Scientist: A methionine on a target loop, ringed by binder side chains, stands out in this methionine-rich site. The target is the diacetylchitobiose-specific IIB component of a phosphotransferase system from Eubacteriales, and the binder is a nanobody.

The target sequence: MKIMFVCAGGMSTTMTAKKLEEVSKKNGVEMTVNAFGTSGYLRQLETEHYDVLLVAPQIRHRFDVIKDSCAKFEGLIVEKIPPNMYAPMEPMVKKLFDYIMEKVK

The starting binder: QVQLQESGGGLVQAGGSLRLSCAASERSFIPPAYGWYRQAPGKEREFVATIFLDGNTFDADSVKGRFTISRDNAKNTVYLQMNSLKPEDTAVYYCAAAVLRKDLYKDYWGQGTQVTVSS

Backbone model:
Amino acid sequence: MKIMFVCAGGMSTTMTAKKLEEVSKKNGVEMTVNAFGTSGYLRQLETEHYDVLLVAPQIRHRFDVIKDSCAKFEGLIVEKIPPNMYAPMEPMVKKLFDYIMEKVK
Amino acid sequence: QVQLQESGGGLVQAGGSLRLSCAASERSFIPPAYGWYRQAPGKEREFVATIFLDGNTFDADSVKGRFTISRDNAKNTVYLQMNSLKPEDTAVYYCAAAVLRKDLYKDYWGQGTQVTVSS
Repeated sequence: MKIMFVCAGGMSTTMTAKKLEEVSKKNGVEMTVNAFGTSGYLRQLETEHYDVLLVAPQIRHRFDVIKDSCAKFEGLIVEKIPPNMYAPMEPMVKKLFDYIMEKVK
Repeated sequence: QVQLQESGGGLVQAGGSLRLSCAASERSFIPPAYGWYRQAPGKEREFVATIFLDGNTFDADSVKGRFTISRDNAKNTVYLQMNSLKPEDTAVYYCAAAVLRKDLYKDYWGQGTQVTVSS
């Protein structure tokens, strides 16, 4: 399963992405989690397949624009990350894992 | 080995302010992220705020504009300035630190400090 984070950048995204990969592995799901800024994510979607795109809370005001830009990618699930799940601590990342699994069925 | 210890909790009237502190037991401990979390009776632990070494901060919606996280790396201390406190802010507040490396994945949690906001 391939996950894209769209974010403003920085350590928050890198730490959360790596922790999510670990938590998903502990729960029997292989996730590859890659993070991109708002200026680069569309190019990546055009070159590689992604199952889920998650918009980081610090840029959630841009969610509608991002979702509209992604409409052409069939099968791509586009969601906002709830703020209470966007922290690099295992209990919060486990909530994020469960949230993703609910969205993808 | 590293221990986190919160302080500054207590009883305060609604509309009041408190400043929580959290000290790491070792001066060489400078984690990539510190955070504050809270747990009210009968509820799950909830995210309050995170601060990263790059200076970026991140707040839960319920506290945005009222709480400010900061860190002092020279003192290995993280702070939570809580303003405009409401009764619903009543909880045990936990300091946390995240260290994420290929061979060492550790979450560090403090013991918690009680904050009680009376109406």

Colleague: That is target M89, and target M11 and M15 offer more nonpolar surface on a helix. Numbering runs sequentially along each chain, without an antibody scheme. All the structures and outcomes here are computed, and none is confirmed by experiment.

Scientist: Binder F52, in CDR2, rests against target M11, S12, M15 and P88. What happens to binding if we go with F52I?

Colleague: It is predicted to get much weaker, and the variant has no reliable pose. Isoleucine is also hydrophobic, but probably cannot span the helix and loop as the broad ring does.

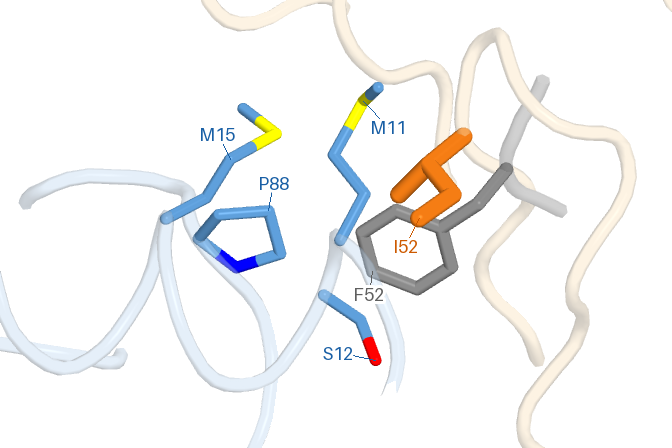
F52I beside target M11, S12, M15 and P88, with the old side chain gray, the new one orange and target residues blue. These views use one predicted model apiece and draw its polar contacts as dashes; some don't hold up in repeat predictions, and the text doesn't count them.

Scientist: Binder A98, in CDR3, touches target P88. Suppose A98Y were introduced. What would happen?

Colleague: Predicted binding would fall sharply, with no clear placement for the binder. There is probably too little room for a ring beside that proline.

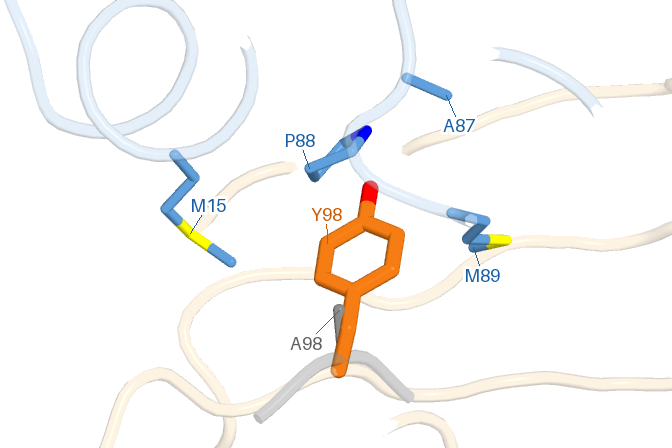
A98Y with target M15, A87, P88 and M89.

Scientist: Binder F58, in CDR2, lies against target Q58 and Y86. Will the target be bound less tightly after F58G?

Colleague: Yes, less tightly, by prediction, and the pose becomes uncertain. Glycine removes the packing surface and may also loosen the backbone.

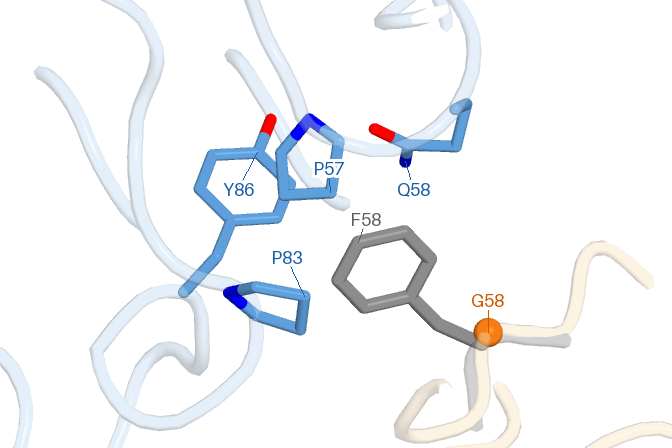
F58G with target P57, Q58, P83 and Y86.

Scientist: Binder D107, in CDR3, forms a salt bridge with target K19, touches M89 and E90, and hydrogen-bonds to the E90 backbone despite their like charges. What happens with D107K?

Colleague: Modelled binding gets far weaker, and no dependable pose emerges. Lysine might seem to suit E90, but facing K19 with another positive charge probably costs more.

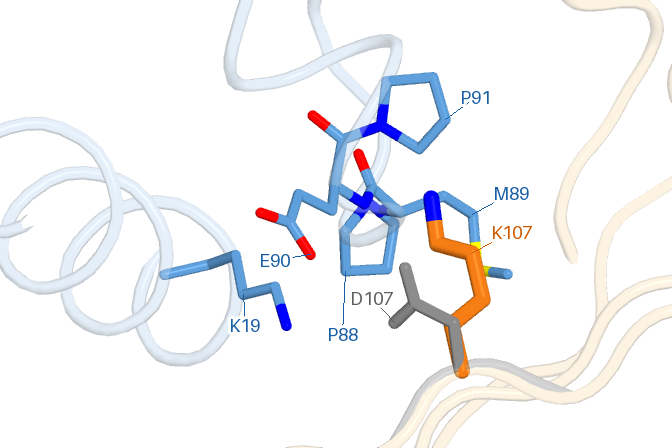
D107K laid onto the earlier design's pose, with target K19, M89 and E90.

Scientist: Binder Y105, in CDR3, leans on target E22. Suppose we make Y105T?

Colleague: Binding is predicted to improve, making this the best design so far. T105 fits against target K18, K19 and E22, hydrogen-bonds to K19 and E22, and also bonds to E22 through its backbone. Binder P32 picks up target M11. The smaller residue may let CDR3 settle closer to the helix.

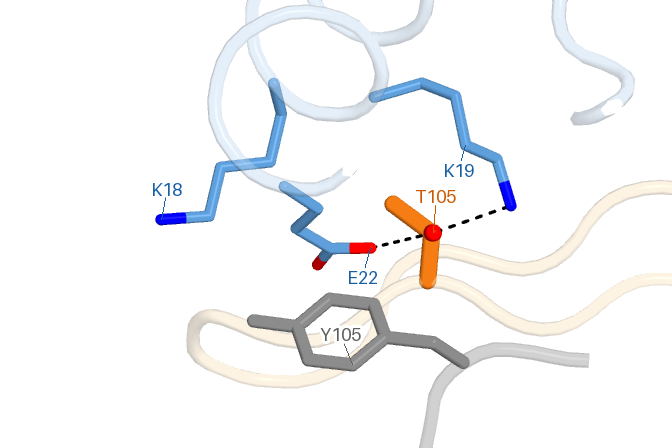
Y105T with target K18, K19 and E22.

Scientist: From there, take binder T105 on that helix, F52 on the M11 and M15 patch, and A98 on P88. Is the target bound less tightly after F52R+A98L+T105F?

Colleague: Yes, far less tightly in the prediction, with no trustworthy pose. A charge in a nonpolar patch, crowding and lost hydrogen bonds are all plausible causes, but the swaps cannot be separated.

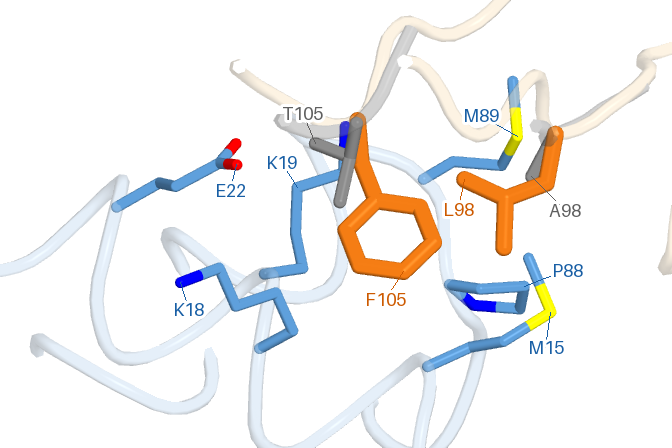
T105F and A98L laid onto the earlier design's pose, with target M15, K18, K19, E22, P88 and M89.

Scientist: Binder T50 grazes target A87 and P88, V99 grazes M15, and F58 now contacts S12, Q58 and Y86. What happens if we go with T50W+F58L+V99F?

Colleague: Computed binding gets much weaker. W50 presses on A87, P88 and M89, but L58 keeps only Y86, F99 still just brushes M15, and binder F47 loses A87. The added bulk may disturb the existing fit, though no single swap can be blamed.

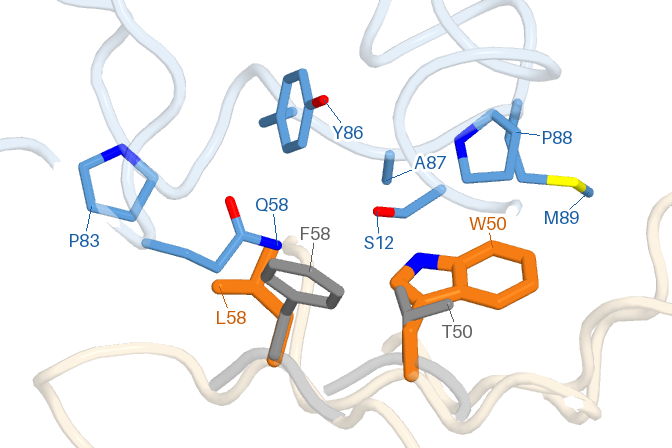
F58L and T50W with target S12, Q58, Y86, A87, P88 and M89.

Scientist: Binder Y34, in CDR1, has no consistent target contact. What would Y34F do to binding?

Colleague: Little change is predicted, so the swap is not kept. F34 makes no lasting contact either, which suggests the hydroxyl matters little to the interface.

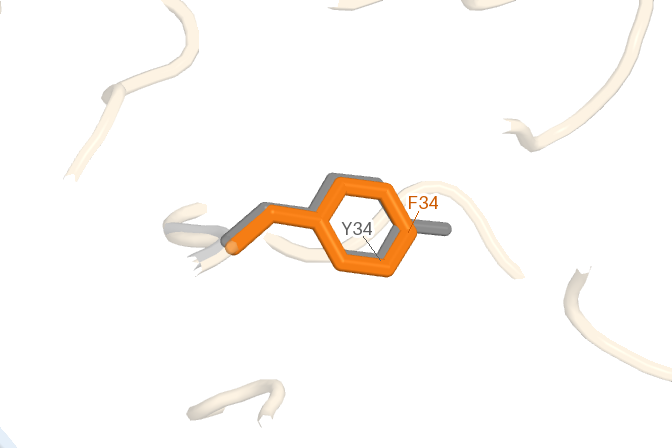
Y34F, with no target residue close enough to draw.

Scientist: Binder D59, like Y34, lacks a steady contact, while L104 skims target K18 and E22. Will the target be bound less tightly after Y34F+D59Y+L104T?

Colleague: No, more tightly, by prediction, and all three swaps join the best design so far. F34 stays out of contact, Y59 brushes target P83, T104 still skims K18 and E22, and binder T50 now packs against P88. Since Y34F alone changes little, the gain probably involves the other swaps or the combination, but these light contacts do not clearly explain it.

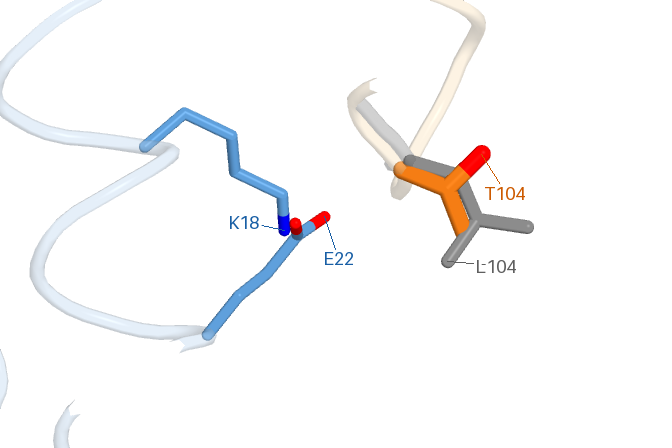
L104T with target K18 and E22.

Scientist: Binder A33 touches target M15, N56 grazes Q58, and D107 holds K19, M89 and the E90 backbone. What happens with A33V+N56S+D107Y?

Colleague: Predicted binding drops steeply, and the pose is unresolved. Losing the aspartate's salt bridge would fit the D107K result, although the other swaps may contribute.

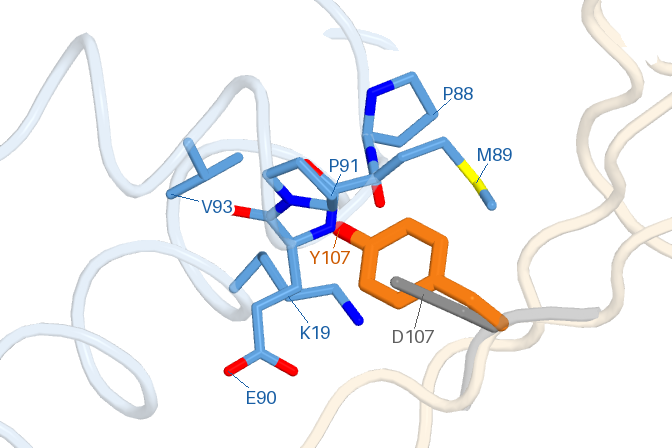
D107Y laid onto the earlier design's pose, with target K19, M89, E90 and P91.

Scientist: Binder Y108, in CDR3, makes only glancing contact with target M89. Suppose Y108A were introduced?

Colleague: Binding would be expected to weaken. A108 still grazes M89, while binder F47 gains target P83 and T50 loses P88. The tyrosine may help shape CDR3, since its direct contact explains little.

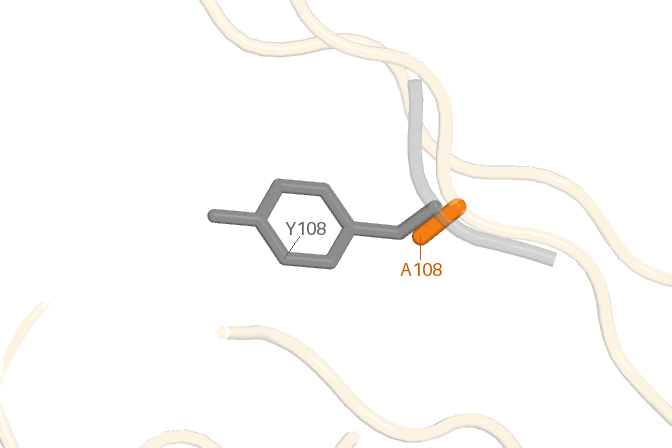
Y108A, with no target residue near enough to show.

Scientist: Binder T105 sits against target K18, K19 and E22, hydrogen-bonding to K19 and E22. Is the target held less tightly after T105L?

Colleague: No, more tightly in the prediction, and this becomes the best design so far. L105 packs against M15, K18 and K19, with backbone hydrogen bonds to K19 and E22. Binder F47 gains target P83 and D107 regains packing on E90, while T50 loses P88. Covering the methionine and the lysines' hydrocarbon stems apparently outweighs what the threonine hydroxyl offers.

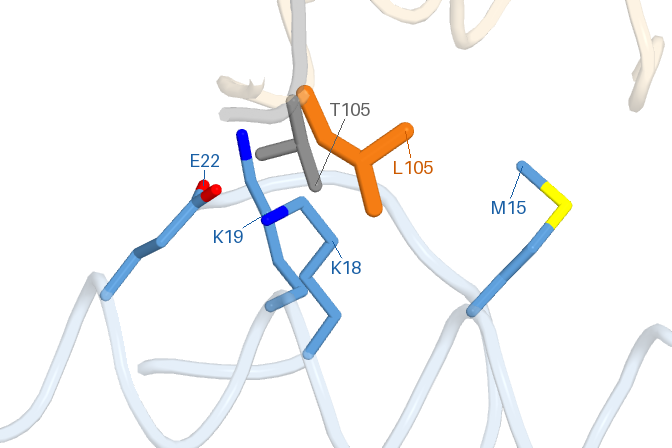
T105L with target M15, K18, K19 and E22.

Scientist: In the binder's CDR1, F29 has no regular contact and P32 rests on target M15. In CDR3, T104 skims K18 and E22. What happens if we go with F29I+P32Y+T104I?

Colleague: Modelled binding gets far weaker. Neither I29 nor Y32 holds a contact, and I104 only brushes E22. Binder A98 gains target M89 and L105 gains P88, but E44 loses its salt bridge to K95, F47 loses A87 and F52 loses M11. That suggests the binder shifts as a whole, with the responsible swap unknown.

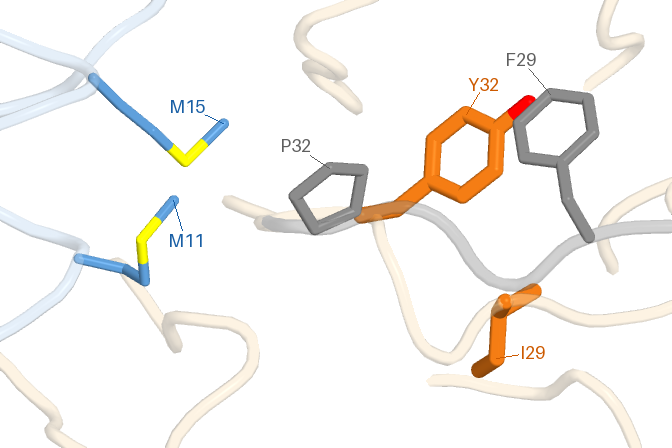
P32Y and F29I with target M11 and M15.

Scientist: Binder D54, in CDR2, touches target M11 and hydrogen-bonds to its backbone. What would happen with D54L?

Colleague: Binding is predicted to weaken greatly, leaving no convincing pose. Leucine looks suitable beside a methionine, but its side chain cannot accept the hydrogen bond that probably anchors this loop.

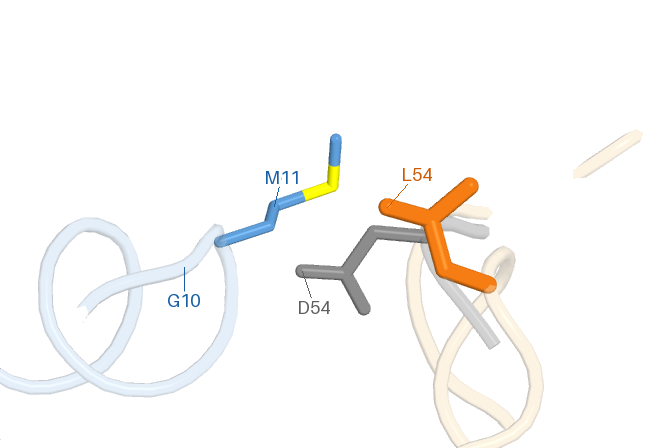
D54L with target G10 and M11.

Scientist: Binder A96, in CDR3, touches target M89. Will the target be bound less tightly after A96V?

Colleague: Yes, much less tightly, as computed. V96 still meets M89, but the salt bridges from binder E44 to target K95 and from D61 to R60 disappear, as does the contact of F47 with P83. The branched side chain may wedge the surfaces apart.

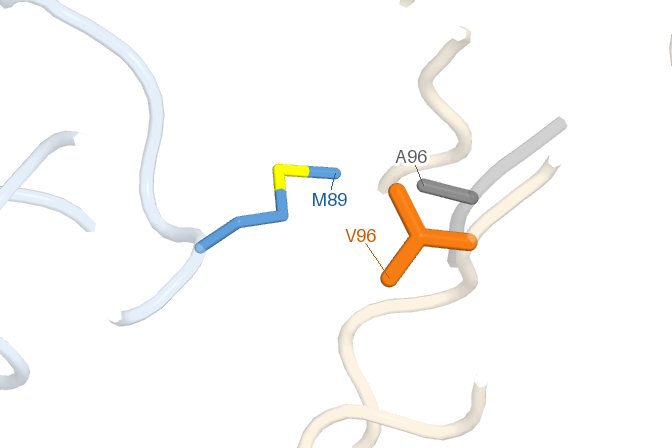
A96V with target M89.

Scientist: Binder F58 contacts target S12, Q58 and Y86. D103 has a salt bridge and a backbone hydrogen bond to K18, and L105 covers M15, K18 and K19. What happens with F58Y+D103L+L105I?

Colleague: Predicted binding gets far weaker, and the binder cannot be placed reliably. The added hydroxyl, the lost charge pair or the altered branching could each be responsible.

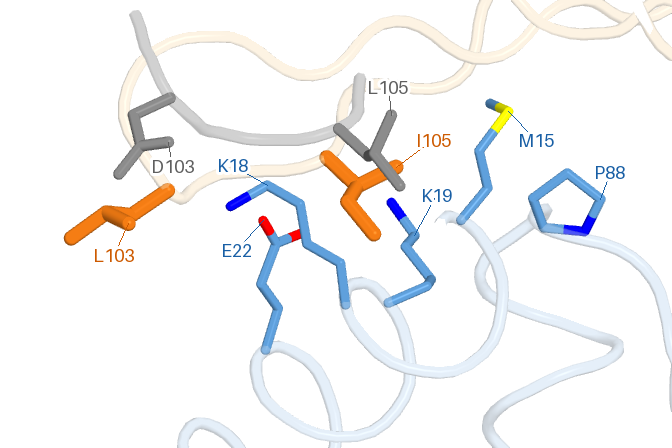
L105I and D103L laid onto the earlier design's pose, with target M15, K18, K19, E22 and P88.

Scientist: Binder P32 rests on target M15. Suppose P32F were introduced alone?

Colleague: Binding would be expected to weaken sharply. F32 reaches both M11 and M15, but binder A33 trades M15 for P88, F52 loses M11 and F47 loses A87. The ring may displace its neighbors, or the loop may need proline's rigidity. Either fits the variant containing P32Y.

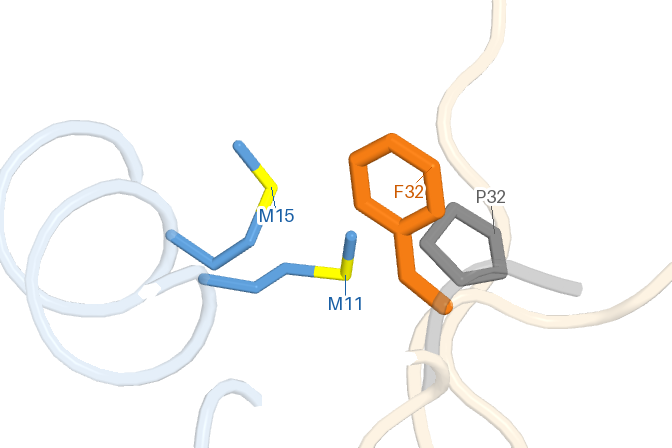
P32F with target M11 and M15.

Scientist: Which design comes out best overall?

Colleague: The one carrying Y34F+D59Y+L104T+Y105L relative to the start. Its predicted binding is far better, and its interface is modelled with confidence.

Its sequence: QVQLQESGGGLVQAGGSLRLSCAASERSFIPPAFGWYRQAPGKEREFVATIFLDGNTFYADSVKGRFTISRDNAKNTVYLQMNSLKPEDTAVYYCAAAVLRKDTLKDYWGQGTQVTVSS

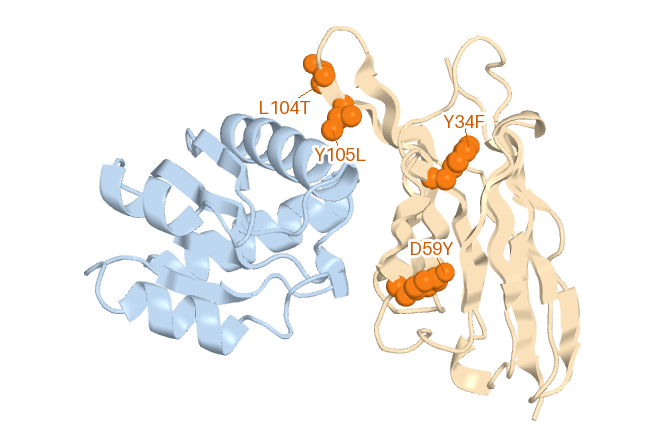
The whole final complex, with the target pale blue, the binder pale orange and side chains that differ from the start as orange spheres.

Scientist: So what does this target want from a binder?

Colleague: The predictions favor closely fitted nonpolar packing. That means binder F52 across target M11, M15 and P88, F58 against Q58 and Y86, and small alanines at binder 96 and 98, facing M89 and P88. At binder 105, leucine reaching target M15 does better than threonine, which does better than tyrosine. The binder's framework residues Y37, F47 and W109 also cover the stretch from target P83 to M92, though no variant tests them.

They also favor well-placed acids: binder D54 at the target M11 backbone, and D107 at K19 and the E90 backbone. Binder E44, D61 and D103 pair with target K95, R60 and K18, respectively, although their individual value is not isolated.

They disfavor added bulk at binder 96 or 98, an aromatic ring in place of P32, removing the ring at 52 or 58, and replacing D54 or D107 with a hydrophobic or positive side chain. A larger residue that gains contacts of its own can still cost more elsewhere in the interface.